# Side-chain changes in a nanobody directed at a cupin domain protein

The target is a cupin domain-containing protein from Reichenbachiellaceae, and the sequence used may be a single domain of it.

Target sequence: MEVIRSIKSELIDSNRPIAKAIHKTDCGSTMCIGFNREMKLNEHVTHKPTTLLVLYGSIIYSEKAKTLQLDQLDQYKIPISMPHTVEAREDSMILLMQG

The site combines a stretch of the target from Glu10 to Lys24, strand residues including Met31, Ile33 and Gln98, and a strand and loop from Lys40 to Lys48. The binder is a 125-residue nanobody, numbered sequentially rather than by an antibody scheme.

Starting design: QVQLVETGGGLVQAGGSLRLSCAASGRYFDIYSMAWFRQAPGTEREFVALITDKGSTKYADSVKGRFVISRDNDKNMAYLQMNSLKSEDTAIYYCGAINLVIEDGGDNTDWYSYWGQGTQVTVSS

All structures and outcomes here are computed, and none rests on a binding measurement. Each round changes the running best and is compared with it. Residues named in headings belong to the binder.

## Round 1: glutamate in place of Asp53, tyrosine in place of Asp110

The Glu53/Tyr110 variant is predicted to keep about the affinity of the starting design, which remains the running best. In CDR2, Glu53 preserves the salt bridge to target Arg16. In CDR3, Asp110 hydrogen-bonds to target His47 and Gln98, whereas Tyr110 lies against target residues 44 to 46 and Leu96 and bonds to His84. The new contacts may offset those lost.

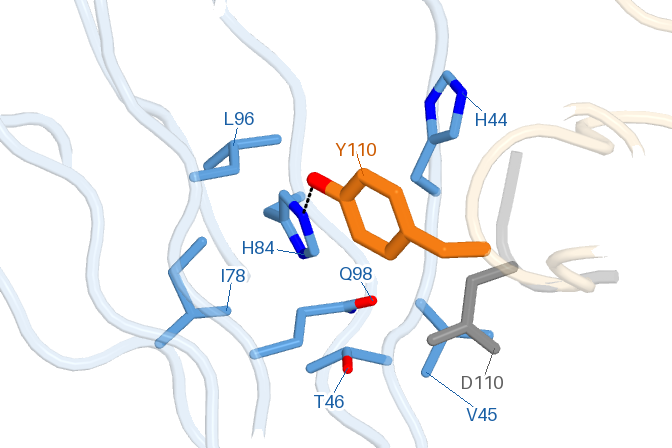
Tyrosine in place of Asp110 near target His44, Thr46, His84 and Gln98, with the old side chain gray, the new one orange and target residues blue. The close-ups each come from a single predicted structure, whose polar contacts are dashed; the text counts only contacts that most of the models share.

## Round 2: serine in place of Phe29, glutamate in place of Asn99

For this variant, we'd expect much stronger binding, and it becomes the running best. Phe29 in CDR1 has no stable contact, but the backbone of Ser29 bonds to target Arg16, as that of binder Asp30 now does. Glu99 in CDR3 keeps a hydrogen bond to target Asn42 while giving up the bonds Asn99 makes to the target backbone. CDR1 may settle better around Arg16, although neither change is tested alone.

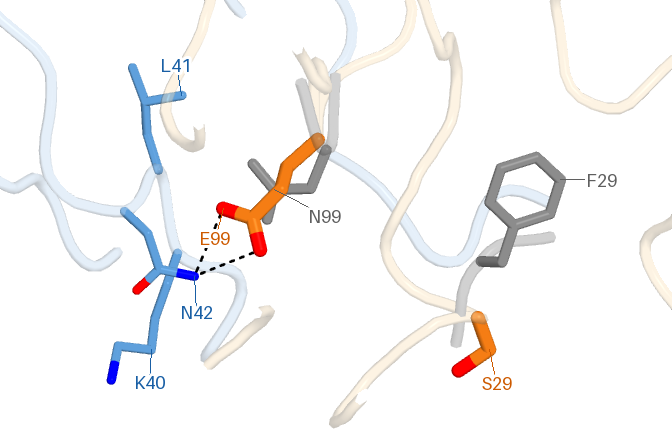
Glutamate in place of Asn99 and serine in place of Phe29, with target Lys40, Leu41 and Asn42.

## Round 3: arginine in place of Ser29, isoleucine in place of Leu100, leucine in place of Trp111

By the model's reckoning, this variant is a weaker binder, and it is dropped. Arg29 keeps the backbone bond to target Arg16. In CDR3, Leu100 touches target Pro17, Ala19, Ile33 and Leu41, while Ile100 retains only Pro17 and Leu41. Leu111 loses the tryptophan's contact with target Ile33 and only grazes Met31. The branching of isoleucine close to the backbone may suit this hydrophobic patch poorly.

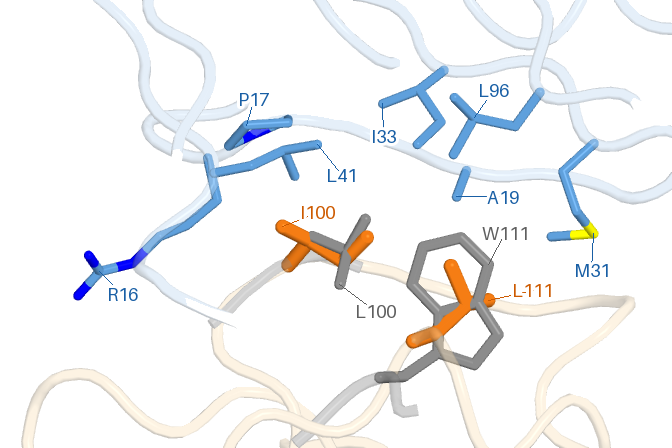
Isoleucine in place of Leu100 and leucine in place of Trp111, near target Pro17, Ala19, Met31, Ile33 and Leu41.

## Round 4: glycine in place of Tyr32, arginine in place of Lys54, isoleucine in place of Val101

The binder with these changes is predicted to outbind the running best and replaces it. Gly32 gives up most of the tyrosine's contact with target Arg16. Lys54 has no steady partner, but Arg54 in CDR2 bonds to the backbone of target Glu10 and Asp13 and rests on Ser14. Ile101 keeps the valine's backbone pairing with target Pro17 and Ala19, which binder Glu103 now joins at Ala19. Arginine's reach and hydrogen-bond donors plausibly contribute.

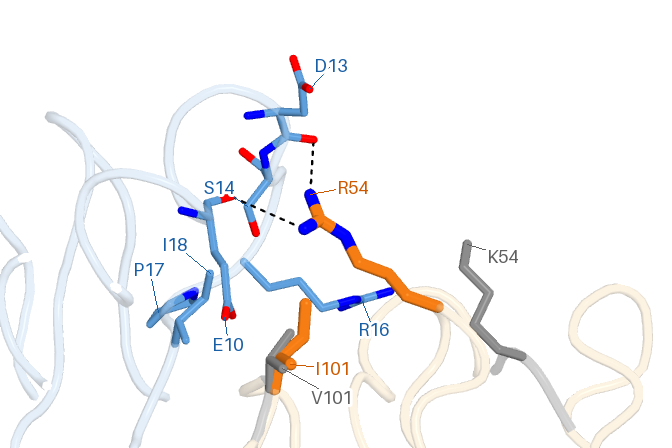
Isoleucine in place of Val101 and arginine in place of Lys54, near target Glu10, Asp13, Ser14, Arg16 and Pro17.

## Round 5: tyrosine in place of Asp53, leucine in place of Asn108

The prediction suggests poorer binding, so neither change is kept. Tyr53 forfeits the salt bridge to target Arg16 and merely brushes Asn15. The side chain of Leu108 cannot reproduce the asparagine's hydrogen bond to target Gln98, and binder Asp110 loses its bond there too. These uncompensated polar losses probably explain the decline.

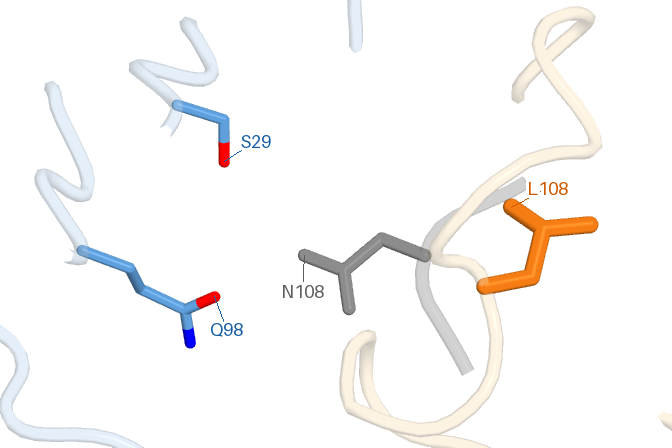
Leucine in place of Asn108, with target Ser29 and Gln98.

## Round 6: threonine in place of Tyr28, leucine in place of Trp111, proline in place of Ser113

Predicted affinity is improved, and all three changes are carried forward. Position 28 has no steady target contact before or after. Leu111 keeps target Met31 but loses Leu96, while Pro113 sits against target His44, which serine hardly reaches. Proline may also stiffen the end of CDR3. The large tryptophan appears dispensable here.

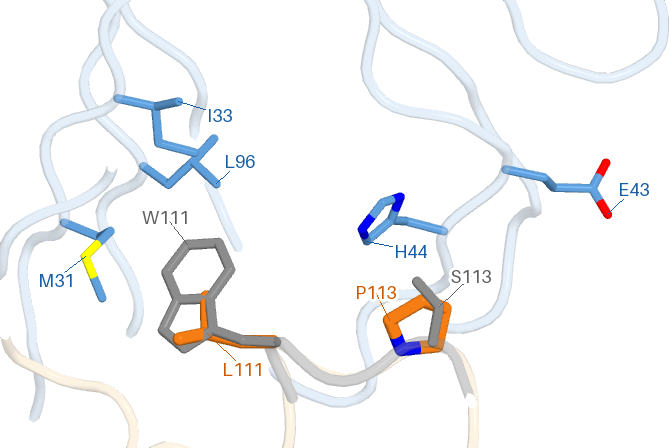
Leucine in place of Trp111 and proline in place of Ser113, near target Met31, His44 and Leu96.

## Round 7: glutamate in place of Asp53, aspartate in place of Glu103, leucine in place of Thr109

This variant is predicted to lose much affinity and is set aside. Glu53 keeps the contacts with target Arg16, and position 109 stays clear of the target. Asp103 escapes the like charge of target Glu10 and forms a salt bridge with Lys20, but loses the backbone bond to Ala19. Binder Asn108 also releases target Gln98. The lost bonds may outweigh the better charge pairing.

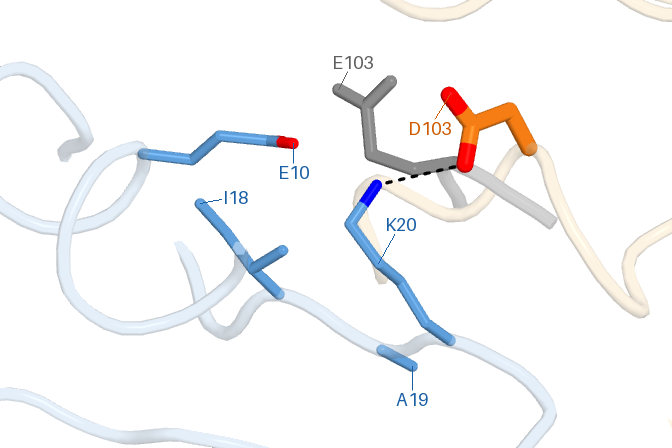
Aspartate in place of Glu103, near target Glu10, Ala19 and Lys20.

## Round 8: glutamine in place of Asp104, glycine in place of Asp110, isoleucine in place of Leu111

We'd expect weaker binding here, and the running best stands. Gln104 keeps the contacts with target Lys20 and Ala21 and adds a bond to the Ala21 backbone. Ile111, like leucine, meets target Met31. Gly110 loses the aspartate's hydrogen bonds to target His47 and Gln98 and has no side chain to compensate, making it the likeliest cause.

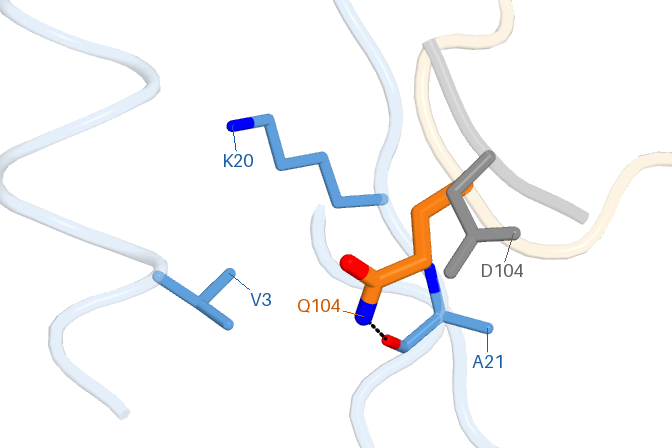
Glutamine in place of Asp104, near target Lys20 and Ala21.

## Round 9: tyrosine in place of Leu100, threonine in place of Leu111, glutamine in place of Pro113

The model rates this variant a far weaker binder, and it is discarded. Thr111 and Gln113 still touch target Met31 and His44, respectively. Tyr100 adds target Ala19 and Met31 to the leucine's partners, yet binder Glu103 loses its hold on Ala19 and Lys20. The bulky ring may displace the adjoining stretch of CDR3.

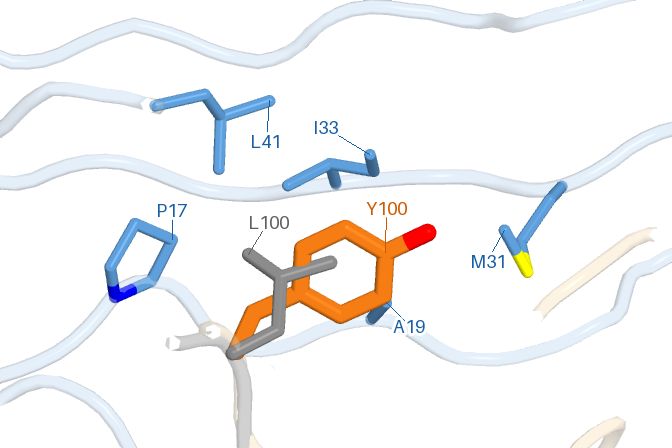
Tyrosine in place of Leu100, among target Pro17, Ala19, Met31, Ile33 and Leu41.

## Round 10: asparagine in place of Asp30, glutamine in place of Ile101, glutamate in place of Asp110

This binder is predicted to underperform the running best by a wide margin and is not retained. The model cannot place it reliably, so its contacts are unknown. The changes disturb Asp30's bond to target Asn42, Ile101's seat against target Arg16 and Asp110's bonds to target His47 and Gln98. Their separate effects cannot be resolved.

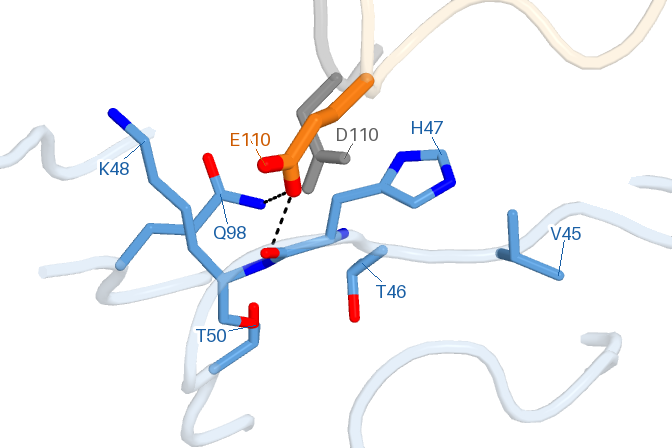
Glutamate in place of Asp110, with target Thr46, His47, Lys48 and Gln98.

## Round 11: tyrosine in place of Gly32, glutamate in place of Asp53, leucine in place of Ile98

The calculation suggests much poorer binding, and the changes are dropped. Tyr32 regains contact with target Arg16, while Glu53 keeps the salt bridge but no longer lies against that residue. Leu98 in CDR3 loses a faint contact with target His44. Binder Asp30 switches from target Asn42 to Arg16, and binder Ile31 loses its bond to Arg16. This rearrangement does not clearly explain so large a decline.

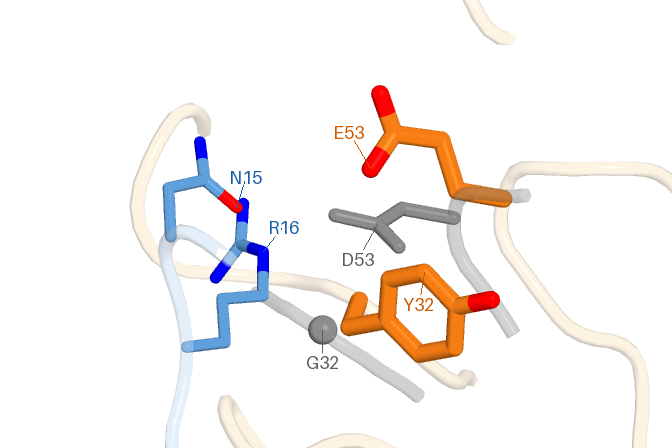
Glutamate in place of Asp53 and tyrosine in place of Gly32, near target Asn15 and Arg16.

## Round 12: glycine in place of Asp53, glycine in place of Leu100, phenylalanine in place of Asp110

Predicted affinity is severely compromised, and the running best is unchanged. No dependable binding arrangement emerges. The glycines remove the side chains that pair with target Arg16 and fill the patch around target Ile33, and phenylalanine's ring cannot replace the hydrogen bonds to target His47 and Gln98. Any of these losses could contribute.

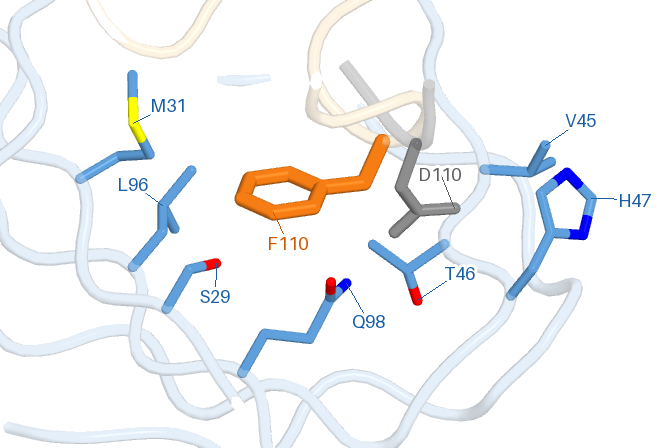
Phenylalanine in place of Asp110, with target Met31, Thr46, His47 and Gln98.

## Round 13: glutamate in place of Asp53, aspartate in place of Glu103

The Glu53/Asp103 variant is expected to lose much affinity and is not kept. As in round 7, Glu53 holds target Arg16, while Asp103 trades the backbone bond to target Ala19 for a salt bridge with Lys20. The decline therefore does not require Leu109, and it may reflect the lost backbone pairing.

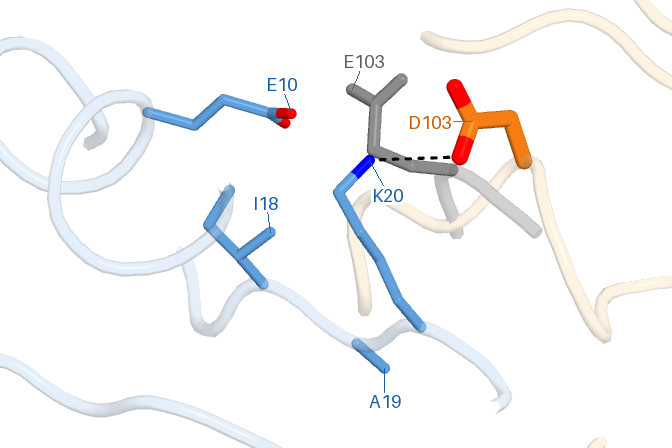
Aspartate in place of Glu103, with target Glu10, Ile18, Ala19 and Lys20.

## Round 14: glutamate in place of Asp53, aspartate in place of Lys58

We'd expect binding roughly on par with the running best, which stays. Glu53 reproduces the aspartate's contacts with target Arg16, and position 58 in CDR2 has no stable contact with either charge. Glu53 alone thus seems unlikely to explain the earlier declines.

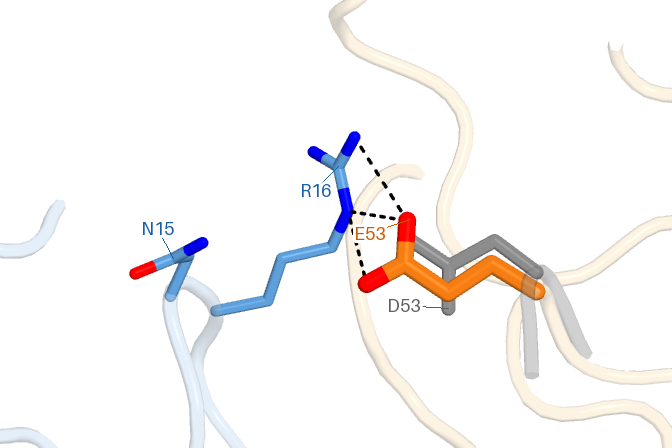
Glutamate in place of Asp53, near target Asn15 and Arg16.

## Round 15: glutamine in place of Leu100, glutamine in place of Asp110

By the model's reckoning, this is a much weaker binder, and it is dropped. Gln100 keeps the leucine's partners and adds target Ala19, but brings a polar amide into hydrophobic surroundings. Gln110 loses the bonds to target His47 and Gln98 and rests only on Lys48. Both changes are plausibly costly.

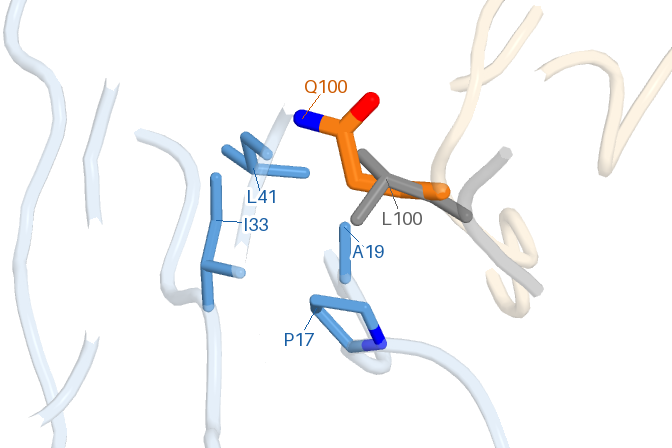
Glutamine in place of Leu100, among target Pro17, Ala19, Ile33 and Leu41.

## Round 16: phenylalanine in place of Leu100, phenylalanine in place of Tyr114

The binder with both phenylalanines is predicted to underperform the running best and is set aside. Phe114 in CDR3 loses only a slight contact with target Asn42. Phe100 keeps the leucine's partners and adds target Ala19, so the contacts offer little explanation. The patch may select for shape as well as hydrophobicity.

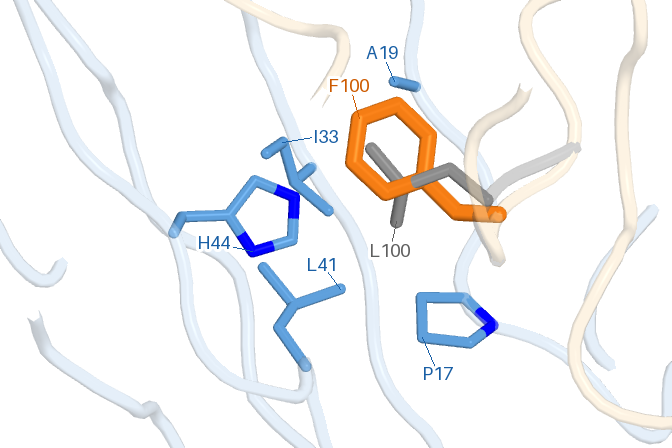
Phenylalanine in place of Leu100, near target Pro17, Ala19, Ile33, Leu41 and His44.

## Round 17: serine in place of Ile98, aspartate in place of Glu103

The prediction suggests better binding, and this variant becomes the running best. Ser98 gives up a marginal contact with target His44. Unlike in rounds 7 and 13, Asp103 keeps the backbone bond to target Ala19, still touching Lys20 and lying near Glu10. Binder Glu99 gains a bond to target Asn42, and binder Leu100 reaches Ala19. The effect of Asp103 appears to depend on its context, perhaps on whether the backbone pairing survives.

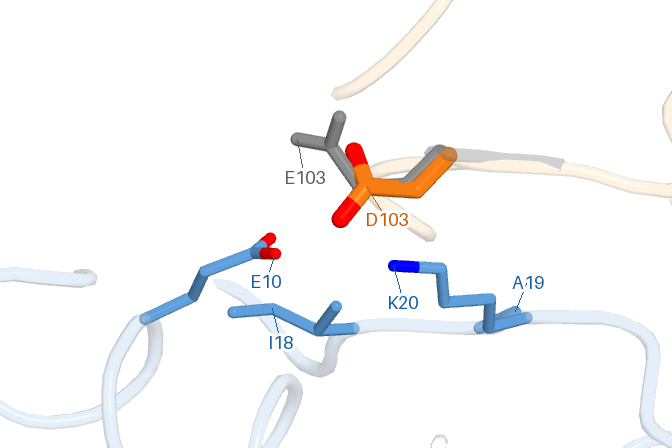
Aspartate in place of Glu103, beside target Glu10, Ala19 and Lys20.

## The overall best design

The round 17 variant is the overall best, with a confidently modelled interface and far stronger predicted binding than the start. It carries Thr28, Ser29, Gly32, Arg54, Ser98, Glu99, Ile101, Asp103, Leu111 and Pro113.

Final design: QVQLVETGGGLVQAGGSLRLSCAASGRTSDIGSMAWFRQAPGTEREFVALITDRGSTKYADSVKGRFVISRDNDKNMAYLQMNSLKSEDTAIYYCGASELIIDDGGDNTDLYPYWGQGTQVTVSS

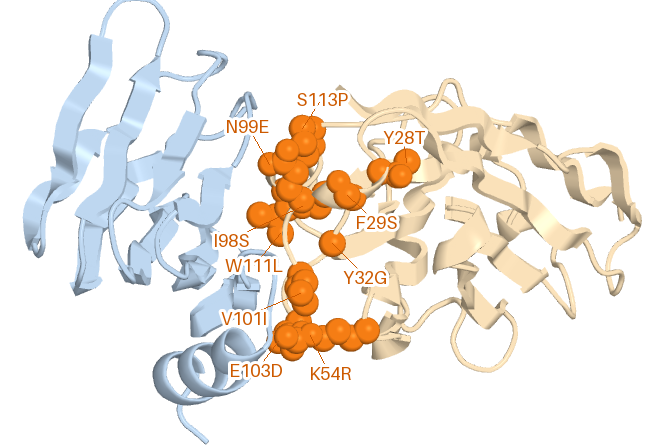
The whole final complex, with the target pale blue, the binder pale orange and side chains that differ from the start as orange spheres.

## What the target wants from a binder

The predictions favor a CDR3 whose backbone pairs with target Pro17, Ala19 and Ala21 through Ile101, Asp103 and Asp104. Beside this stretch, they favor leucine at binder position 100, against target Pro17, Ala19, Ile33 and Leu41. Every variant with isoleucine, an aromatic residue, glutamine or glycine there fares worse, though always alongside other changes.

Polar contacts surround this core. Binder Asp30 pairs with target Arg16, Arg54 with target Glu10, and Asp107 with target Lys24. Binder Glu99 bonds to target Asn42, Asn108 to target Gln98, and Asp110 to target His47 and Gln98. At position 110, only tyrosine, which finds other partners, replaces aspartate without an overall predicted loss. An acidic residue is also the safer choice at position 53, although its salt bridge is not among the final contacts.

The predictions argue against removing these polar side chains without compensation, placing bulk or polarity at position 100, and trading backbone pairing for a salt bridge.